# Sequence changes in a nanobody against an HxlR-type HTH domain protein

The target was a bacterial HTH hxlR-type domain-containing protein; proteins of this family are typically DNA-binding transcription regulators. The binder was a nanobody of 121 residues, numbered sequentially along the chain rather than by an antibody scheme. The structures and binding outcomes reported here were all computed, and none has been measured.

Target sequence: MPVMNWRSNCPLSCALDVLGDKWSLLIVRDLFIHGSRTYSEFSESPEKISTNILAARLKLLTHLQLIKRVKPDSHRRGNAYELTDSGRALEPLLMAYGKWASRNLNQFNPGMTRL

Starting design: QVQLVESGGGLVQAGGSLRLSCAASGFTLSTNNSHWYRQAPGKEREWVAAIYASGGSTHYADSVKGRFTISRDNAKNTVYLQMNSLKPEDTAVYYCNVVRVLDYWLADEYWGQGTQVTVSA

Computed backbone of the complex, before any changes:
């Protein structure tokens, strides 16, 4: 069981201790978009996560039961990941991030996807 | 005007089967991710199944795996949930949910009004 070093008992602080890096919510996003992804398929994301960061994030998110490994019906793809019910509960958070960003950051990134 | 209309619910005996339908208008299901959710009285809404636009892969909650099958008919713009070997614990209002995906983003989300499924012992 990984030891979480919780900075405080504030729920926002706890969420950031788990999801406040650049990568964890993108892993969740990719699983929402595709349903499941193998380790190698996560590297297809346009943000280009490094293998060291990806491995560490997948391990933590699995331990905290936000994602789970699934046994493929075929052995050709290796291990895949999908969201648990707890991980699926992050969908409103992702939507809120995107809504806020598209409304408030577009002048700093004119190429941002419009709603 | 986006609309999702669920149908096919009803009363069925344990061990029986039902097929739910979710007919979409105002957008195309084949390019979006579709889900079924359910909510039993006094409980939180829970995810049941998904069919994804890319490749049409399907995924199921553990509680329904092997008994329920999600599918999509693109010509009819309709998503189905085939529910077999029904149990009283499957009793719930079943909701269709569609998530629009645009450019690696979960752009928007739509819900139907729900259809009641009641499984008697």
């Amino acid at each position: 069981m990984p030891v979480m070093n919780w900075r405080s008992n504030c729920p926002l602080s706890c969420a950031l201790d788990v999801l406040g890096d650049k990568w964890s919510l993108l892993i969740v996003r990719d699983l929402f978009i595709h349903g499941s992804r193998t380790y190698s398929e996560f590297s297809e994301s346009p943000e280009k996560i490094s293998t060291n960061i990806l491995a560490a994030r997948l391990k933590l998110l699995t331990h905290l039961q936000l994602i789970k490994r699934v046994k493929p019906d075929s052995h050709r793809r290796g291990n895949a990941y999908e969201l648990t019910d707890s991980g699926r509960a992050l969908e409103p958070l992702l939507m809120a991030y995107g809504k806020w960003a598209s409304r408030n950051l577009n002048q700093f990134n004119p190429g941002m996807t419009r709603l | 005007q986006v609309q999702l209309v669920e149908s096919g619910g009803g009363l069925v005996q344990a061990g029986g089967s039902l097929r739910l339908s979710c007919a979409a208008s105002g957008f195309t299901l084949s390019t979006n991710n579709s889900h079924w959710y359910r909510q039993a009285p006094g409980k939180e809404r829970e995810w049941v199944a998904a069919i994804y636009a890319s490749g049409g892969s399907t995924h199921y909650a553990d509680s329904v795996k092997g008994r329920f099958t999600i599918s999509r008919d693109n010509a009819k713009n309709t998503v189905y949930l085939q529910m077999n070997s029904l149990k009283p614990e499957d009793t719930a209002v079943y909701y269709c949910n569609v998530v629009r995906v645009l450019d690696y983003w979960l752009a928007d989300e739509y819900w139907g009004q729900g259809t009641q499924v009641t499984v008697s012992a």

In its modelled pose, the starting nanobody sat against two helical stretches of the target, R29 to H34 and R88 to G98, and also reached strand residue E82 and the tail residues T113 and L115. CDR3 supplied most of the contact. Its Y104 lay against target R29, I33 and P46, its W105 covered L94, M95, G98 and L115, and its L106 met F32. V101 sat on I33, while D103 hydrogen-bonded to T113. E109 lay near target E91, a pairing of like charges.

The other loops framed this centre. In CDR1, the N33 side chain hydrogen-bonded to the backbone of F32 and I33. In CDR2, Y52 covered I33, H34 and G35 and hydrogen-bonded to R88, while H59 rested on G35 and S36 and hydrogen-bonded to E82. Framework residue W47 added contact with R88.

Each candidate below carried one or two changes to the best design so far, and was compared with that design.

## 1. R to L at position 100

Introducing R to L at position 100, in CDR3, gave a large predicted improvement in binding, and the candidate became the best design so far. R100 had made no lasting contact with the target, whereas L100 lightly brushed target L115. Nearby, binder E109 gained contact with M95 and W105 lost its contact with L94. A nonpolar side chain may suit the surroundings of L115 better than a charged one, but so slight a contact does not explain the size of the gain.

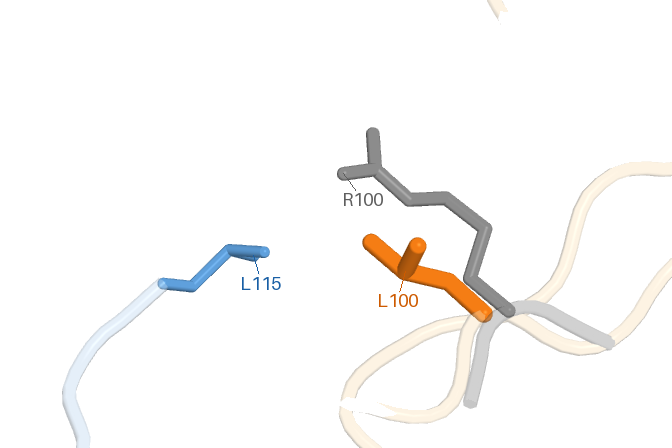
Close-up of R100L, with the old arginine in gray, the new leucine in orange and target L115 in blue. In every panel, a dashed line is a polar contact in that particular model; the text follows the consensus of the predictions, so the two can differ.

## 2. D to H at position 108

Carrying D to H at position 108, in CDR3, the binder was predicted to attach far less firmly, so the change was not kept. D108 had lightly touched target M95, K99 and L115; H108 kept only a faint contact with L115. Binder Y104 lost its contact with I33, although its backbone gained a hydrogen bond to R29, and E109 came away from M95. Losing a negative charge near the positive K99 may have contributed.

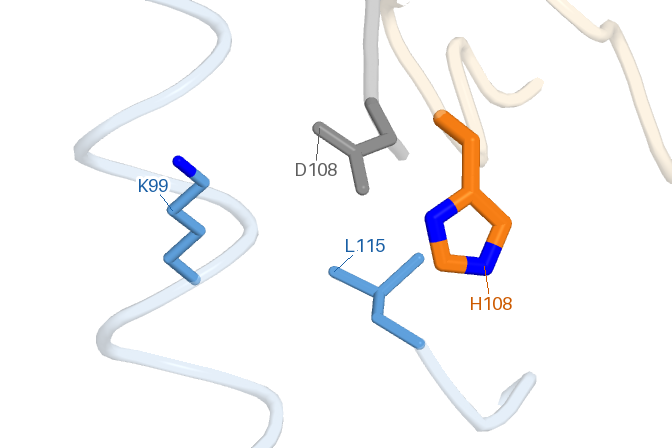
Close-up of D108H, with target residues K99 and L115.

## 3. S to E at position 54 and L to V at position 102

The binder bearing S to E at position 54 (CDR2) and L to V at position 102 (CDR3) was predicted to engage the target less tightly than the best design so far, which stayed in place. S54 had made no lasting contact, while E54 hydrogen-bonded to target H34. L102 had rested on L115; V102 only grazed T113. Binder E109 also lost M95. The smaller valine may have reached less of the target's tail, but the two changes were not tested apart here.

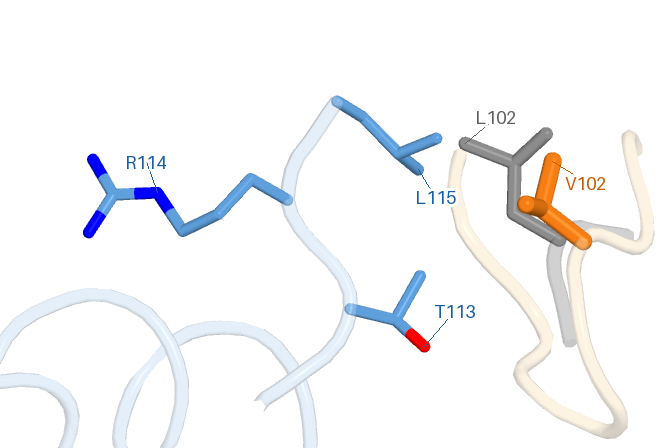
Close-up of L102V, with target residues T113, R114 and L115.

## 4. V to I at position 101 and D to H at position 108

For V to I at position 101 and D to H at position 108, both in CDR3, predicted binding went down by a wide margin, and neither change was carried forward. I101 held the same contact with target I33 that V101 had made. H108, by contrast, made no lasting contact, where D108 had lightly touched M95, K99 and L115. Binder E109 again lost M95. The drop resembled that of D to H alone, so the loss of negative charge near K99 is a plausible contributor, while the effect of isoleucine remains unseparated.

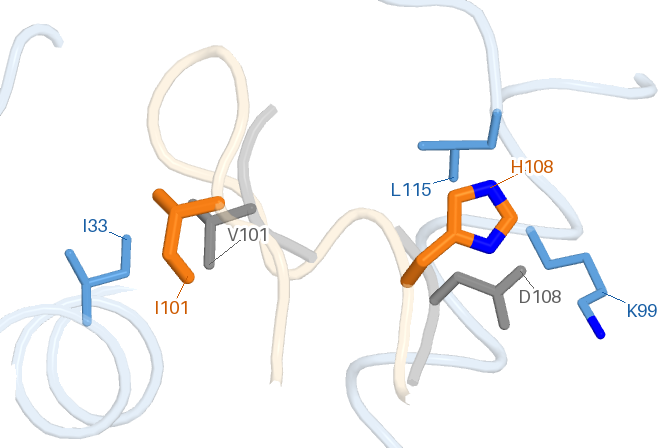
Close-up of V101I and D108H, with target residues I33, K99 and L115.

## 5. S to D at position 54 and L to F at position 106

Probably, S to D at position 54 (CDR2) and L to F at position 106 (CDR3) left the binder attaching to the target far less tightly, and the best design so far was unchanged. D54 gained both a hydrogen bond and close contact with target H34. L106 had nestled among F32, I33, L94 and M95; F106 kept all of these but L94. Binder E109 lost M95. Phenylalanine may be too bulky for that nonpolar spot, though the pair cannot show which change did the harm.

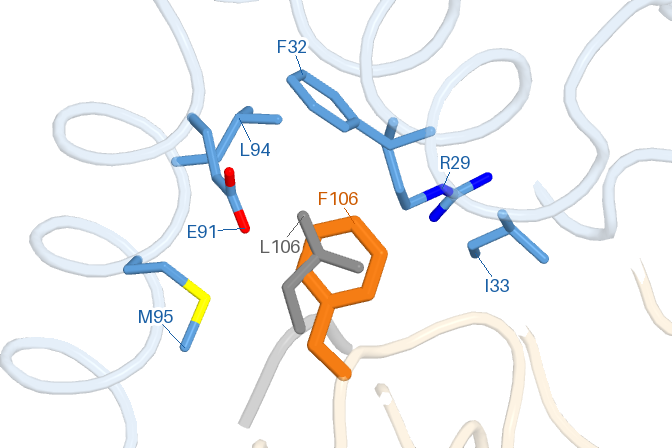
Close-up of L106F, with target residues R29, F32, I33, E91, L94 and M95.

## 6. Y to H at position 104

Introducing Y to H at position 104, in CDR3, brought a predicted decline in binding, and tyrosine was retained. Y104 had covered target R29, I33 and P46. H104 kept contact with P46, and its backbone hydrogen-bonded to R29, but it no longer reached I33. Elsewhere, binder W105 gained L94 and E109 lost M95. Histidine is smaller and more polar than tyrosine, which may explain the poorer cover over I33.

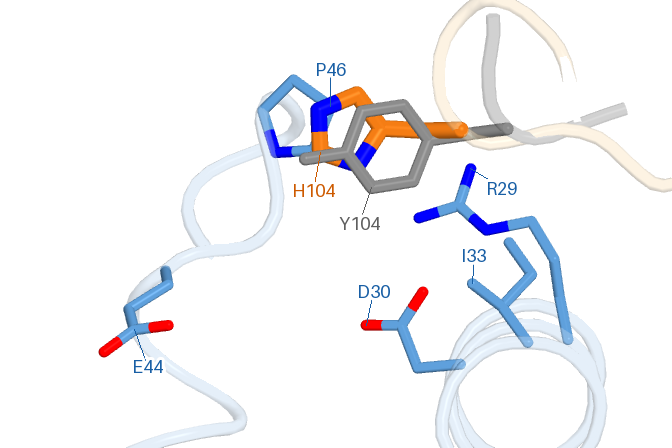
Close-up of Y104H, with target residues R29, D30, I33, E44 and P46.

## 7. E to Q at position 109

Carrying E to Q at position 109, in CDR3, the binder was expected to attach less firmly, so glutamate stayed. E109 had sat close to target E91, with like charges facing each other, and had also rested on M95. Q109 removed the negative charge but only skimmed E91 and M95, while binder W105 gained contact with L94. Relief of the like-charge pairing might have been expected to help; the weakened contact with M95 may have outweighed it.

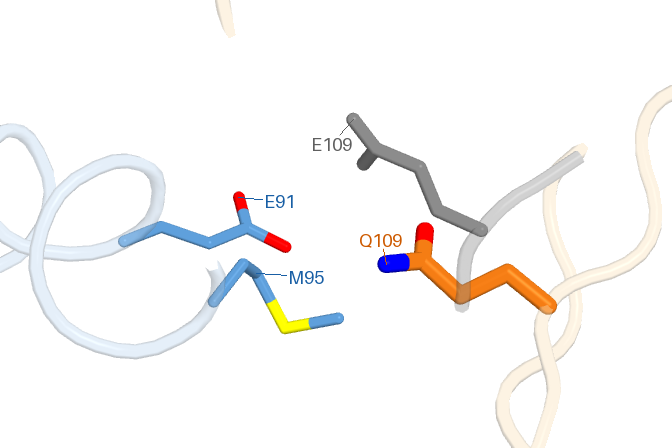
Close-up of E109Q, with target residues E91 and M95.

## 8. H to K at position 59 and D to Y at position 108

The binder bearing H to K at position 59 (CDR2) and D to Y at position 108 (CDR3) was predicted to engage the target far less tightly than the best design so far, which was kept. K59 stayed on target G35 and E82 and exchanged histidine's hydrogen bond with E82 for a salt bridge. Y108 lightly touched R114 and L115, losing D108's light contacts with M95 and K99. Binder W105 gained L94, and E109 lost M95. The new salt bridge did not offset the overall loss, to which the missing negative charge near K99 may have added.

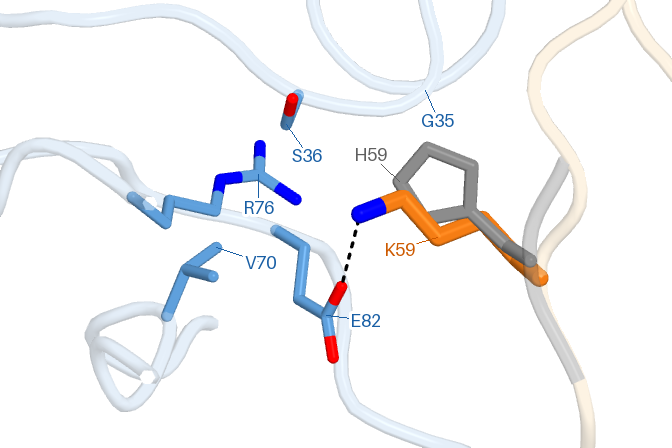
Close-up of H59K, with target residues G35, S36, V70, R76 and E82.

## 9. Y to I at position 104

For Y to I at position 104, in CDR3, predicted binding went down, and tyrosine was again retained. I104 still rested on target R29 and P46 but lost the contact with I33 that Y104 had made. Binder W105 gained R29 and L94, while D103 lost its close contact with T113. Isoleucine is nonpolar but smaller than tyrosine and has no aromatic ring, so it may have filled this part of the interface less fully.

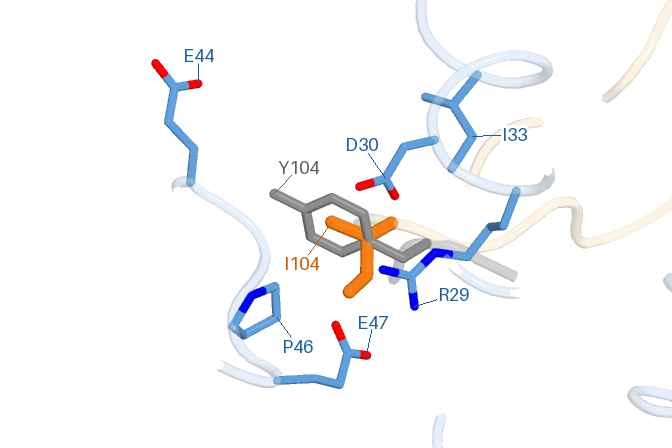
Close-up of Y104I, with target residues R29, D30, I33, E44, P46 and E47.

## 10. L to V at position 102 and Y to G at position 104

Probably, L to V at position 102 and Y to G at position 104, both in CDR3, left the binder holding the target less tightly, and neither was carried forward. V102 only grazed target T113, where L102 had rested on L115. G104 kept faint contact with R29 and I33 and lost P46 altogether. Binder D103 also gave up its close contact with T113. Both changes removed side-chain bulk, a likely reason for the decline, but their shares cannot be divided.

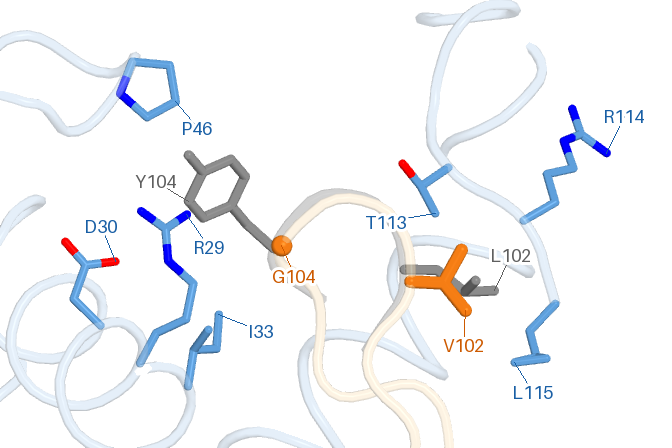
Close-up of L102V and Y104G, with target residues R29, D30, I33, P46, T113, R114 and L115.

## 11. S to E at position 54 and W to Q at position 105

Introducing S to E at position 54 (CDR2) and W to Q at position 105 (CDR3) gave a predicted improvement in binding, and the candidate became the best design so far. E54 hydrogen-bonded to target H34, which S54 had not contacted. W105 had spread over G98, K99, S102, T113, R114 and L115. Q105 kept only G98 and L115, but its side chain hydrogen-bonded to the backbone of L94. Polar bonding may have compensated for the lost aromatic surface; the pair does not reveal which change mattered more.

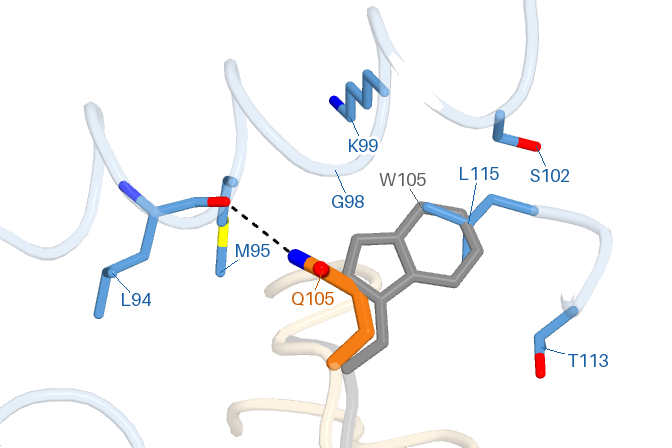
Close-up of W105Q, with target residues L94, M95, G98, K99, S102, T113 and L115.

## 12. H to W at position 35 and E to N at position 54

Carrying H to W at position 35 (CDR1) and E to N at position 54 (CDR2), the binder was predicted to attach with about equal firmness, so the best design so far stayed as it was. H35 had lightly touched target R88, whereas W35 rested on F32. N54 lost the hydrogen bond that E54 had made with H34, and binder N33 lost its bond to the backbone of F32. The large aromatic tryptophan may have made up for the lost polar contacts.

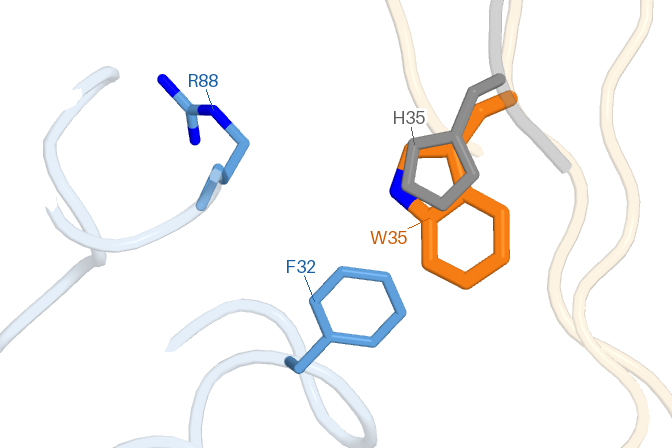
Close-up of H35W, with target residues F32 and R88.

## 13. G to R at position 55 and H to I at position 59

The binder bearing G to R at position 55 and H to I at position 59, both in CDR2, was predicted to engage the target more tightly than the best design so far, and it took that place. R55 came near target R76, a pairing of like charges where G55 had made no lasting contact. I59 kept G35 and E82 but lost histidine's contact with S36 and its hydrogen bond to E82. Binder N33 also lost its bond to the backbone of F32. These contacts do not explain the gain, and the two changes were not separated.

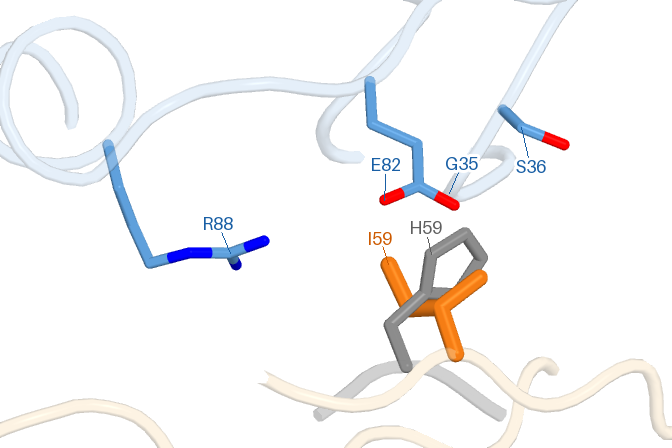
Close-up of H59I, with target residues G35, S36, E82 and R88.

## 14. D to Y at position 103

For D to Y at position 103, in CDR3, predicted binding stayed about where it was, and aspartate was kept. D103 had hydrogen-bonded to target T113 and lain against it. Y103 made only light contact with T113 and P46, and binder L102 lost its contact with T113. The larger aromatic side chain may have offset the missing hydrogen bond, though its contacts were slight.

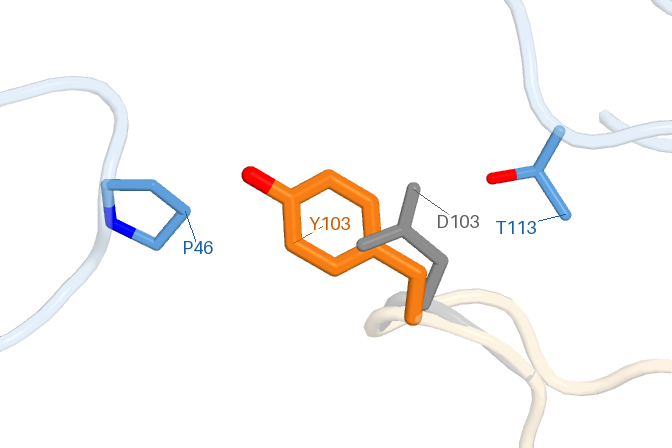
Close-up of D103Y, with target residues P46 and T113.

## 15. V to N at position 99 and Q to L at position 105

Probably, V to N at position 99 and Q to L at position 105, both in CDR3, left the binder attaching far less tightly, and neither was kept. V99 had lightly touched target E91 and M95; N99 hydrogen-bonded to E91. L105 still covered G98 and L115 but lost Q105's side-chain bond to the backbone of L94, which a nonpolar leucine side chain cannot make. That loss may have contributed, but the effect of N99 was not isolated.

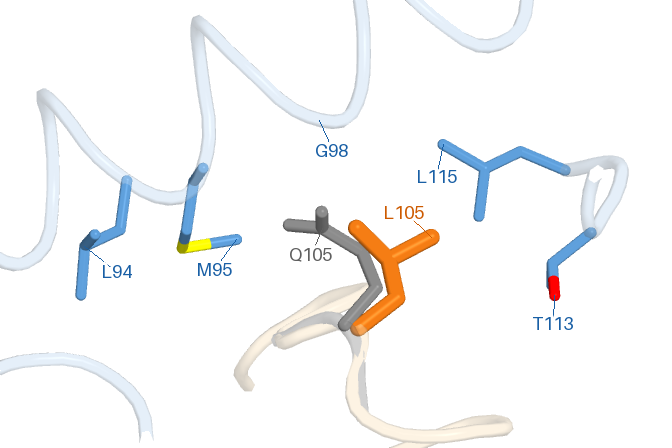
Close-up of Q105L, with target residues L94, M95, G98, T113 and L115.

## 16. N to T at position 33 and E to V at position 54

Introducing N to T at position 33 (CDR1) and E to V at position 54 (CDR2) produced no clear predicted shift in binding, and the best design so far remained. N33's side chain had hydrogen-bonded to the backbone of target I33; T33 made only light contact with F32 and I33. V54 lost E54's hydrogen bond with H34. Two polar contacts thus disappeared at little predicted cost, which suggests that neither was contributing much, unless the changes masked each other.

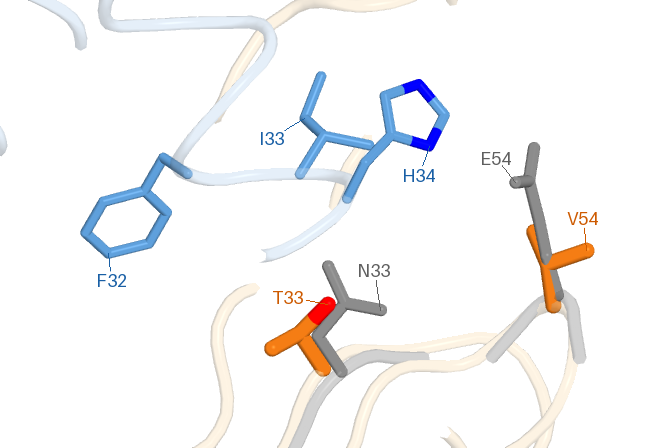
Close-up of N33T and E54V, with target residues F32, I33 and H34.

## 17. N to Y at position 32 and E to P at position 109

Carrying N to Y at position 32 (CDR1) and E to P at position 109 (CDR3), the binder was predicted to attach less firmly, and neither change was carried forward. Neither N32 nor Y32 made lasting contact with the target. P109 kept E109's contact with M95 and removed the negative charge near E91, while binder D108 formed a salt bridge with K99. However, L102 lost T113, and Q105 lost both G98 and its bond to the backbone of L94. Those losses may explain the decline, though not which change caused them.

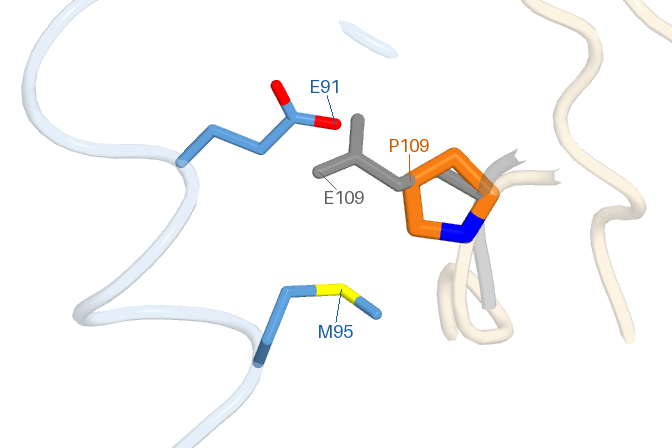
Close-up of E109P, with target residues E91 and M95.

## The best design overall

The best design overall was the one that added G to R at position 55 and H to I at position 59. It also carried R to L at 100, S to E at 54 and W to Q at 105, and its predicted binding was far better than that of the starting design.

Final design: QVQLVESGGGLVQAGGSLRLSCAASGFTLSTNNSHWYRQAPGKEREWVAAIYAERGSTIYADSVKGRFTISRDNAKNTVYLQMNSLKPEDTAVYYCNVVLVLDYQLADEYWGQGTQVTVSA

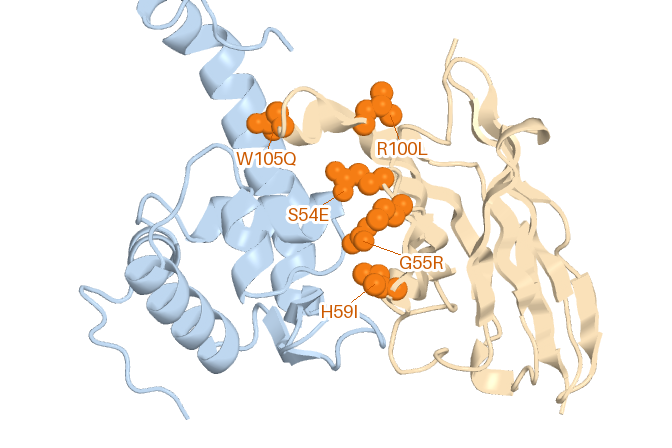
The whole final complex, with the target in pale blue, the binder in pale orange, and the side chains that differ from the start shown as orange spheres.

## What this target wants from a binder

The predictions favor a CDR3 that covers the two target helices with well-fitted side chains. Position 104 gave the steadiest lesson: tyrosine, lying over target R29, I33 and P46, was preferred to histidine, isoleucine and, in a paired change, glycine. A large aromatic side chain is favored there. Leucine at 106 suited the nonpolar patch around F32, L94 and M95, and leucine at 102 suited the tail near T113 and L115. The alternatives at both positions were tested only in pairs.

Position 100 favored leucine over arginine by a wide margin. Position 108 favored aspartate, near K99: histidine alone was far worse, and candidates pairing histidine or tyrosine with another change were too. Glutamate at 109 was also favored despite lying close to E91, so a like-charge pairing is not by itself a reason to replace a residue.

At 105, the evidence leans toward a side chain that can hydrogen-bond to the backbone of L94, with glutamine favored over both tryptophan and leucine, though always alongside another change. At 59, isoleucine appeared in a better pair and lysine in a far worse one, so a nonpolar side chain is a tentative preference. Arginine at 55 shares that uncertainty.

Other positions looked more tolerant. D103 could become tyrosine with little predicted change, and the hydrogen bonds of N33 and E54 were lost together without a clear penalty. The predictions therefore advise against shrinking Y104, removing the negative charge at 108, or counting on a new hydrogen bond or salt bridge to make up for poorer contact elsewhere.